# Shaping a minibinder for an MmcQ/YjbR family protein

The target was a bacterial MmcQ/YjbR family DNA-binding protein.

Target sequence: MEHPPPAELTDPDLIALRDFALGLPDAVETLPWGERAWGVRKKNFAFFHTGEHGVSLTCKLPESRYAVEHLPYVKPAGYNLGKSGWMTATIPPGEKVPVDELLDWLDESYRAVAPKTLVKALDARET

Starting binder sequence: PEEEVFSEEEIQEILDEAERILEELRDDPDVDDEMGLYPFMADRALRRFLRERGYDTPAARRLVRRIIRVLRGLLRRLRRLIRRRRRR

All structures and binding outcomes here were predicted by computation, and none was measured.

## Round 1

The binder replacement M41→V was predicted to impair binding. Methionine, in helix 2, had lain against the target's P32 and F47, whereas valine reached only F47. The shorter side chain probably left part of this nonpolar surface uncovered. The starting design remained the current lead.

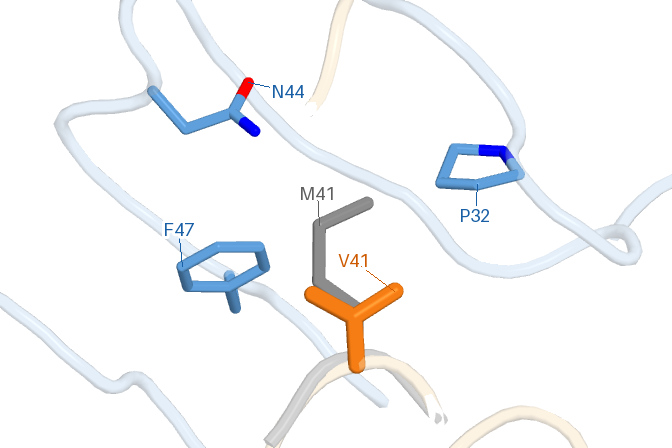
M41→V near target P32, N44 and F47, with the old side chain gray, the new one orange and target residues blue. In every panel, a dashed line is a polar contact in that particular model; only those that persist from model to model count as bonds in the text.

## Round 2

With D33→E and L37→Q, both in helix 2, predicted affinity increased. D33 had lacked a steady partner, but the longer glutamate formed a salt bridge with target K60, hydrogen-bonded to W86 and touched S84. Q37 kept leucine's contacts with target F47 and L81, lost W86 and added a hydrogen bond to N44.

The binder also shifted: in helix 1, I21, E24 and L25 left target W33, while L22 and R26 met target Y79. Either replacement could have driven the gain, and both were carried forward.

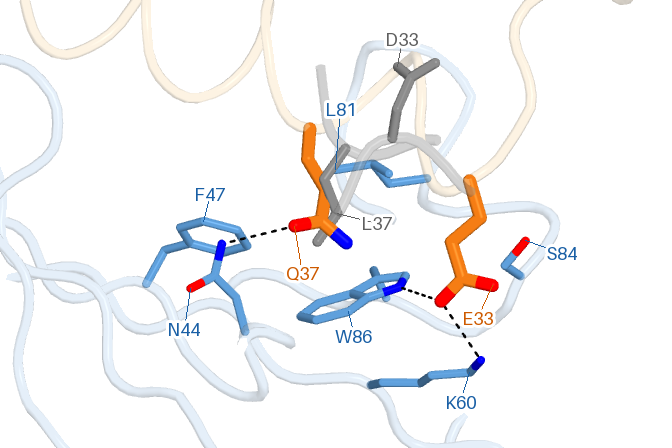
D33→E and L37→Q among target N44, F47, K60, L81, S84 and W86.

## Round 3

Combining Q37→N, P39→R, R48→L and L63→I sharply reduced predicted binding. In the current lead, these positions contacted target N44, Y79, E35 and W33, respectively. Leucine could not reproduce the salt bridge from R48 to E35, but the variant could not be placed reliably, and no single cause emerged.

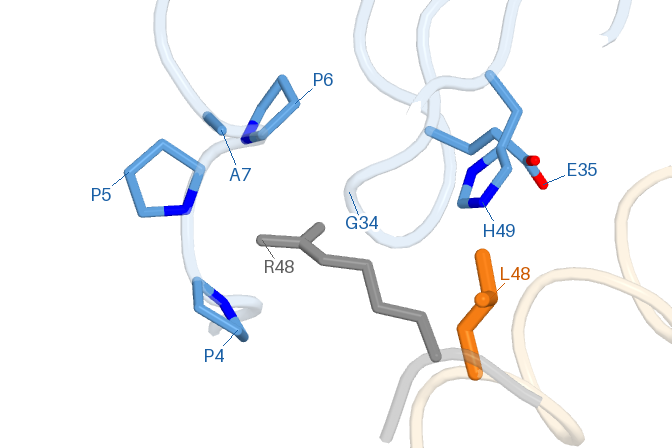
R48→L near target G34, E35 and H49.

## Round 4

R44→M alone ranked far lower than the current lead. The arginine, in helix 2, had rested against target H49 and hydrogen-bonded to S56. The variant's position on the target was uncertain, so this particular lead may have depended on that polar contact.

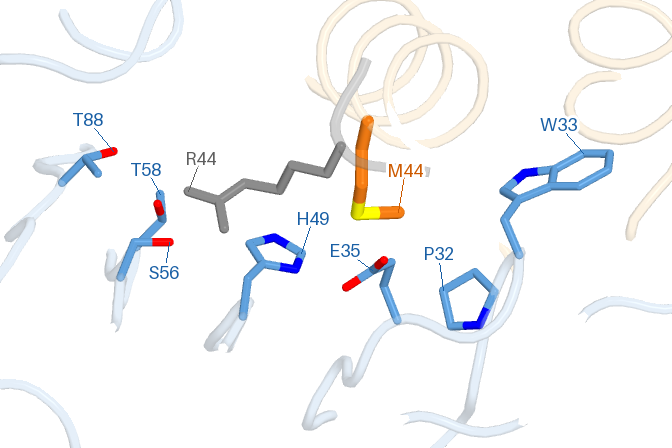
R44→M near target E35, H49 and S56.

## Round 5

Predicted affinity decreased steeply with G36→F, Q37→R, A45→T and R48→Q, all in helix 2. G36 had grazed target Y79 and L81, and A45 had sat against W33, so larger residues may have crowded these spots. The partners of target N44 and E35 changed too, and no dependable complex was available to separate the effects.

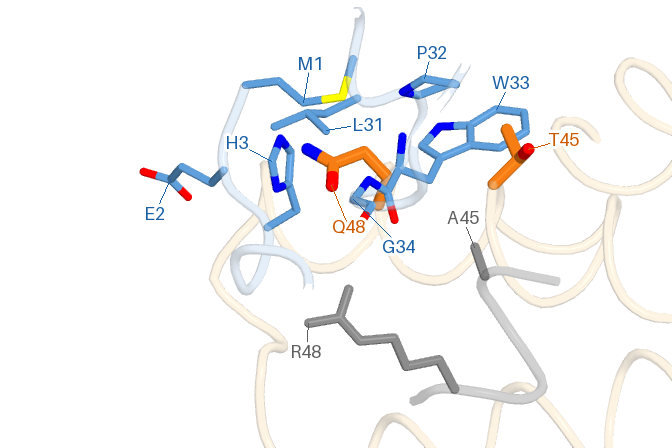
R48→Q and A45→T, laid onto the earlier pose, near target H3, P32, W33 and G34.

## Round 6

The loop replacement D27→Y was predicted to diminish binding greatly. Aspartate had only brushed target N80, and tyrosine found no steady partner. The binder shifted, with L22 and R26 leaving target Y79 and I21 and E24 returning to target W33. The loss seemed tied to this rearrangement, which the local contacts did not explain.

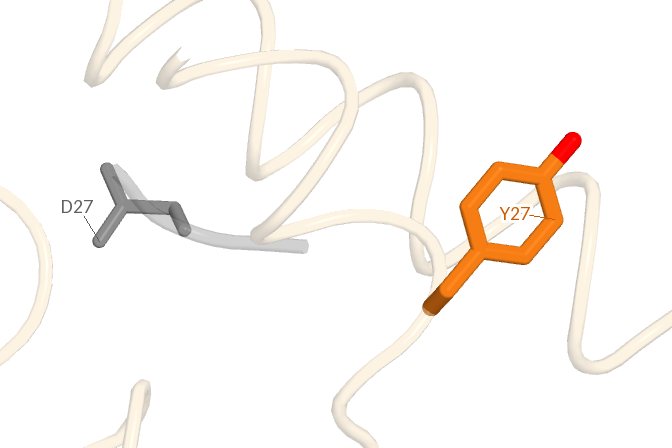
D27→Y, with the old binder laid onto the new pose and no target residue close enough to draw.

## Round 7

After E33→A, predicted binding was severely reduced. Alanine could supply neither the salt bridge to target K60 nor the hydrogen bond to W86, and the binder no longer had a well-defined placement. Since the original aspartate had not engaged this site either, both charge and reach appeared to matter.

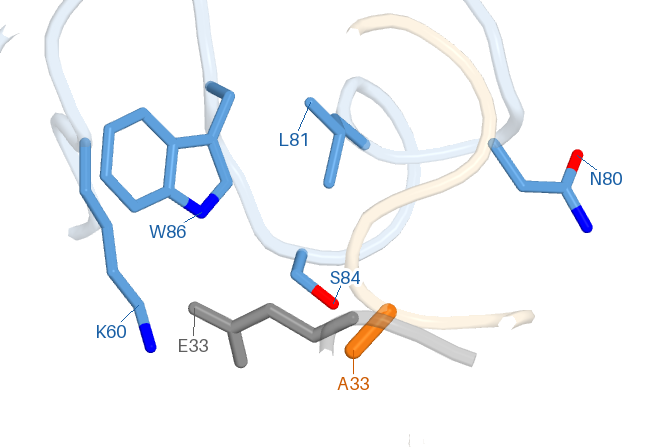
E33→A, laid onto the earlier pose, near target K60, S84 and W86.

## Round 8

The pair R51→Y and L63→F ranked much lower. R51 had merely skimmed target E52, while L63, in helix 3, had nestled against target H3 and W33. A rigid ring may have fitted poorly there, but the modelled complex was too uncertain to blame either replacement.

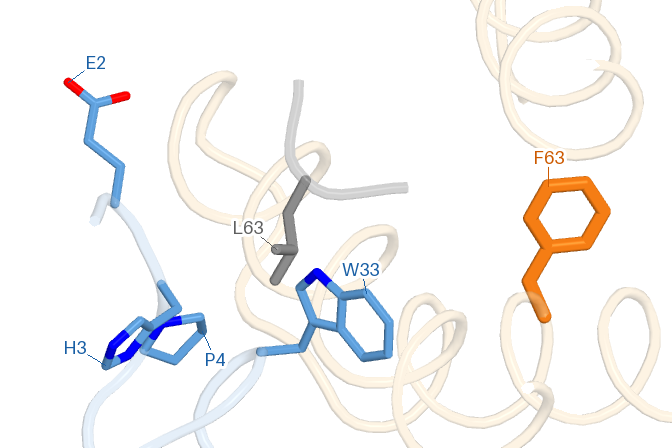
L63→F, laid onto the earlier pose, near target E2, H3, P4 and W33.

## Round 9

Together, V31→Y and R48→V were predicted to impair binding heavily. V31, in a loop, had touched target N80 and hydrogen-bonded to it through the backbone. R48 had bonded to target E35 and the G34 backbone, which a valine side chain could not do. With no trustworthy arrangement of the variant, either change remained a possible cause.

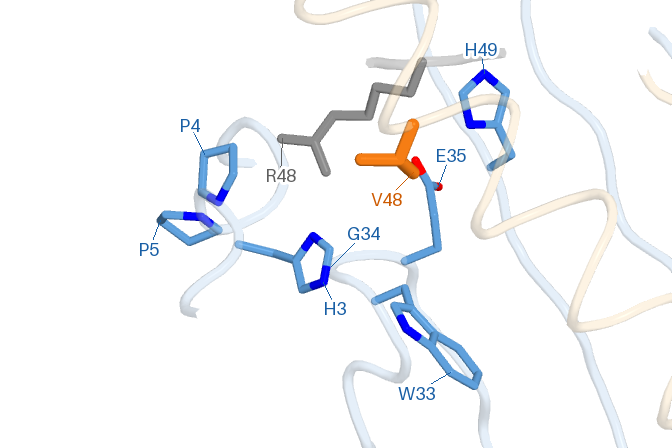
R48→V near target W33, G34, E35 and H49.

## Round 10

A variant carrying F40→Y, D43→V, A45→I and A59→N showed a large decrease in predicted affinity, and its docking was unresolved. Tyrosine added a hydroxyl where F40 had met target F47, T58, Y79 and L81, and valine removed the group through which D43 hydrogen-bonded to Y79. The other replacements added bulk near target W33 and E2. Any of these could have contributed.

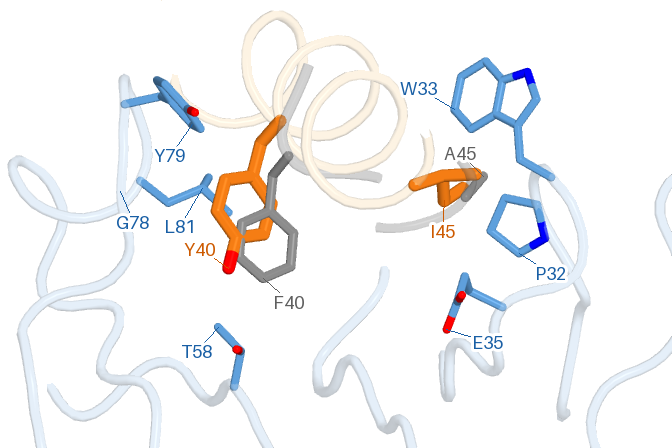
F40→Y and A45→I near target W33, T58, Y79 and L81.

## Round 11

Predicted binding fell steeply with E3→D, Q37→L, F40→V and R44→I. E3 had no steady contact. The other changes removed side-chain hydrogen bonds to target N44 and S56 and shrank the residue covering F47, T58 and L81. No credible binding geometry emerged, leaving their separate costs unknown.

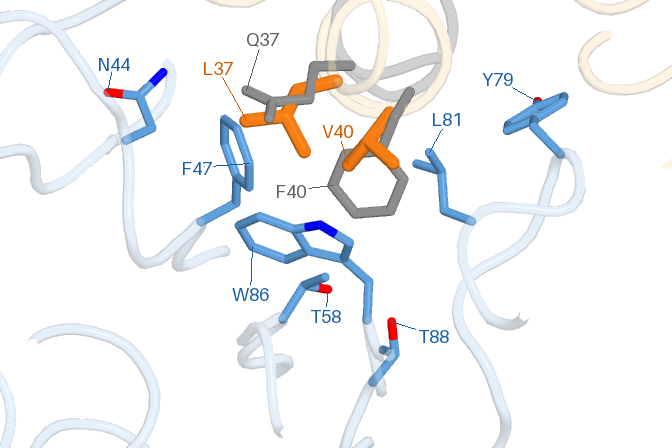
F40→V and Q37→L near target N44, F47, T58 and L81.

## Round 12

The set P29→E, Q37→L, P39→L and F49→Y ranked lower. L37 touched target F47, L81 and W86 but gave up the hydrogen bond to N44, and Y49 lost phenylalanine's contact with target P4. L39 stayed against target Y79, and E29 gained a backbone hydrogen bond to N80. The losses, which included binder R26's hydrogen bond to Y79, may have outweighed the gains. The round 2 design remained the current lead.

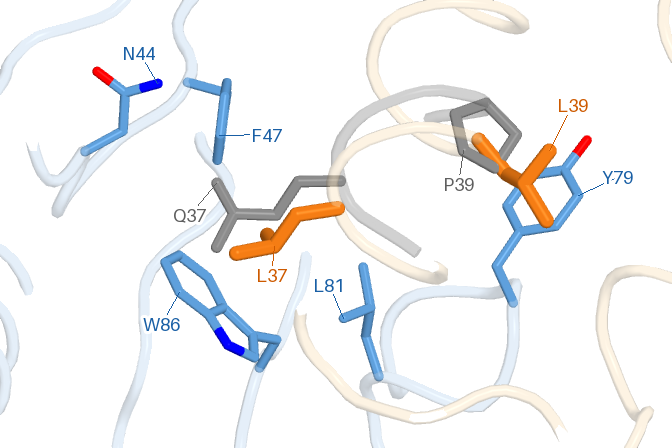
Q37→L and P39→L near target N44, F47, Y79, L81 and W86.

## Round 13

P39→A was predicted to boost binding. Both residues lay against target Y79, but binder R44 moved from target H49 to F47 and hydrogen-bonded to the backbone of E35 and R36. Binder F40 lost its contact with Y79. Proline lacks a backbone amide hydrogen and can strain a helix, so alanine may have let helix 2 settle more favorably. A39 joined the current lead.

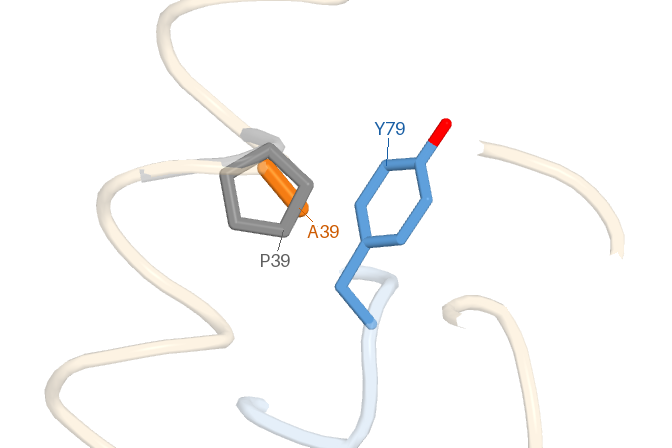
P39→A beside target Y79.

## Round 14

With F40→L and R44→M, predicted binding was essentially unchanged. Leucine covered the same target residues as phenylalanine: F47, T58 and L81. Methionine gave up arginine's hydrogen bonds to the target backbone and rested against H49. The contrast with round 4 suggested that its effect depended on its neighbors, now A39 and L40. The pair was not kept.

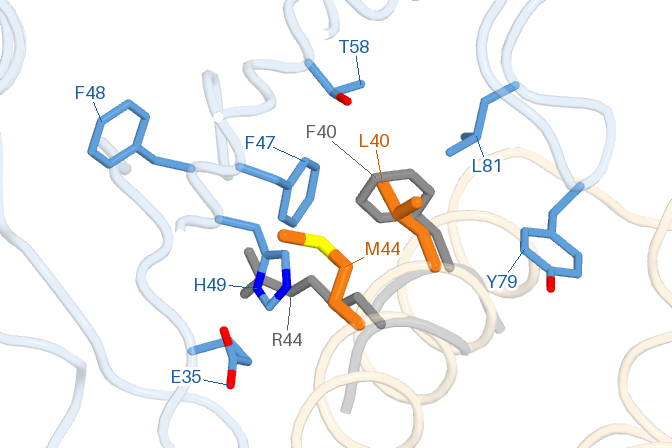
R44→M and F40→L near target F47, H49, T58 and L81.

## Round 15

R26→K, F40→N, R48→K and R53→K left predicted affinity about level. K26 lost the hydrogen bond to target Y79, and N40 retained only L81. K48 preserved the salt bridge to target E35, while binder K53 and E52 gained hydrogen bonds involving target E52. These gains may have offset the losses, and the current lead stood.

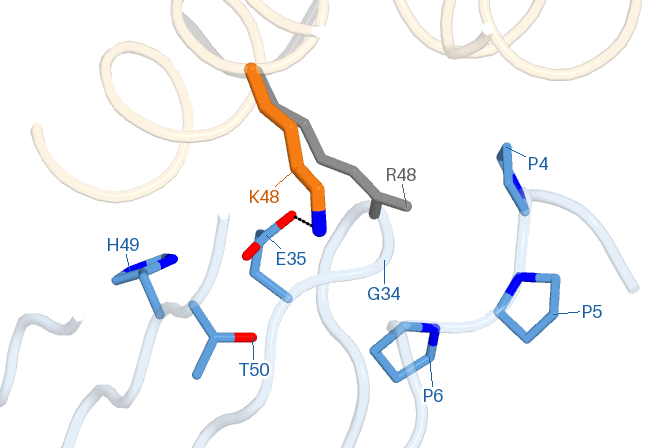
R48→K near target P5, G34 and E35.

## Round 16

Predicted binding was improved by L25→M, F40→L, R44→M and R51→E. L40 again covered target F47, T58 and L81, and M44 now spanned E35, F47 and H49. E51 settled against target H53, which arginine had only grazed, while M25 had less contact with Y79 than leucine. Binder R26 gained a backbone hydrogen bond with Y79, and R48 exchanged its bonds to the target's P5 and G34 backbone for one to T50.

Because L40 and M44 had been neutral together, the gain pointed to M25, E51 or their interplay with that pair. All four were carried forward.

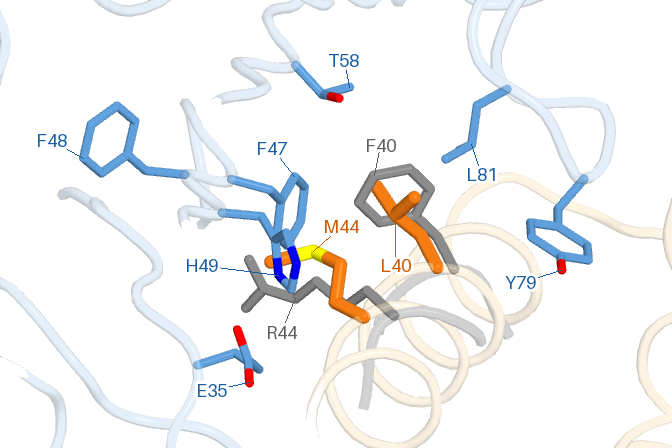
R44→M and F40→L near target E35, F47, H49, T58 and L81.

## Round 17

R48→A ranked lower than the current lead. Arginine had formed a salt bridge with target E35, lain against H49 and hydrogen-bonded to the T50 backbone. Alanine only brushed E35 and H49, suggesting that this helix 2 position benefited from length and positive charge.

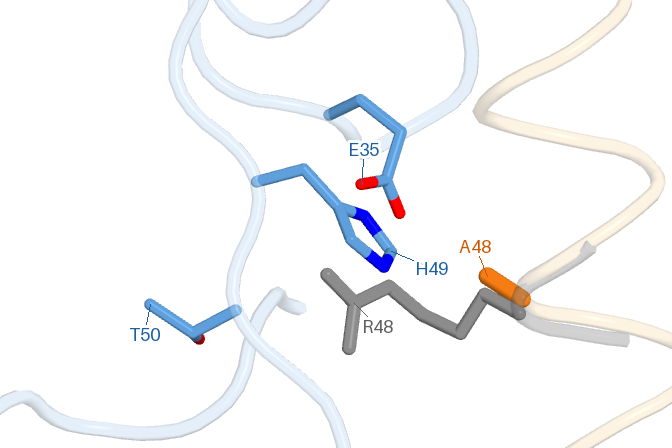
R48→A near target E35, H49 and T50.

## Round 18

Predicted affinity decreased with R48→E. Glutamate made no steady target contact, and binder Y55 lost touch with target P4. An acid could not replace the salt bridge to target E35 and may have been repelled by it, so length alone seemed insufficient.

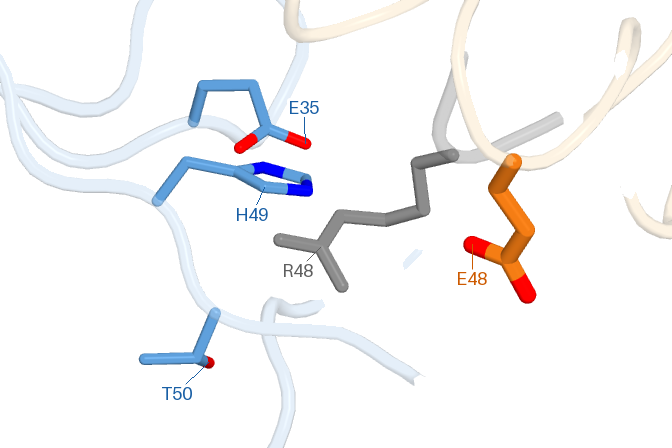
R48→E near target E35, H49 and T50.

## Round 19

The combination R26→I, R48→K, A59→G and V70→M was predicted to diminish binding greatly. Yet I26 kept its contacts with target Y79, K48 still bonded to E35 and T50, and M70 stayed against W33. Binder P29 lost its bond to target N80, A42 left W33, and E51 came close to the like-charged target E52. These changes may have contributed, but did not clearly explain so large a drop. The variant was set aside.

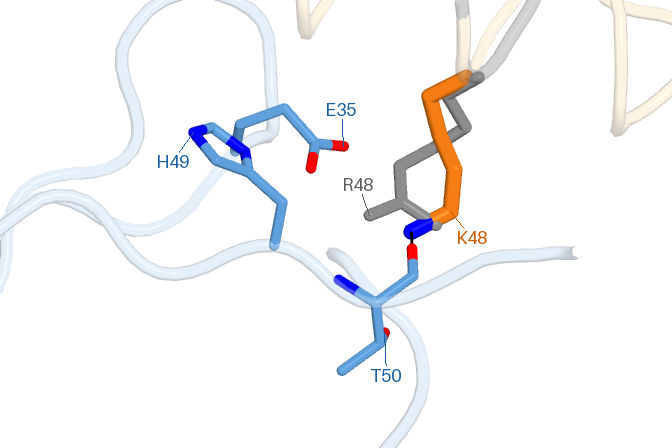
R48→K near target E35, H49 and T50.

## What the predictions favor

The best design came from round 16. It carried L25→M, D33→E, L37→Q, P39→A, F40→L, R44→M and R51→E, ranked far higher than the start and had a confidently predicted interface.

Final binder sequence: PEEEVFSEEEIQEILDEAERILEEMRDDPDVDEEMGQYALMADMALRRFLEERGYDTPAARRLVRRIIRVLRGLLRRLRRLIRRRRRR

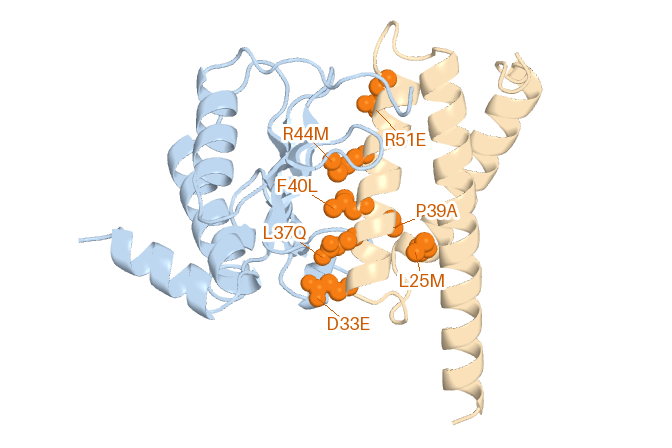
The final complex, with the target pale blue, the binder pale orange and side chains that differ from the start as orange spheres.

The predictions favored a helix 2 with a nonpolar middle flanked by charged anchors. The clearest preferences were glutamate at binder position 33, reaching target K60 and W86, and arginine at 48, facing E35. Between them, methionine suited position 41 against target P32, W33 and F47, and alanine suited 39 beside Y79. With less direct evidence, they favored glutamine at 37 for target N44, leucine or phenylalanine at 40 over F47, T58 and L81, and glutamate at 51 beside H53. Methionine at 44 fitted alongside A39 and L40, but not in the earlier lead.

Around this core, binder L22, R26 and D43 held target Y79, the loop at 29 and 31 bonded to N80, and nonpolar L63, I67 and V70 covered W33. The predictions argued against trimming positions 33, 41 or 48, placing an acid at 48, or putting tyrosine at 27.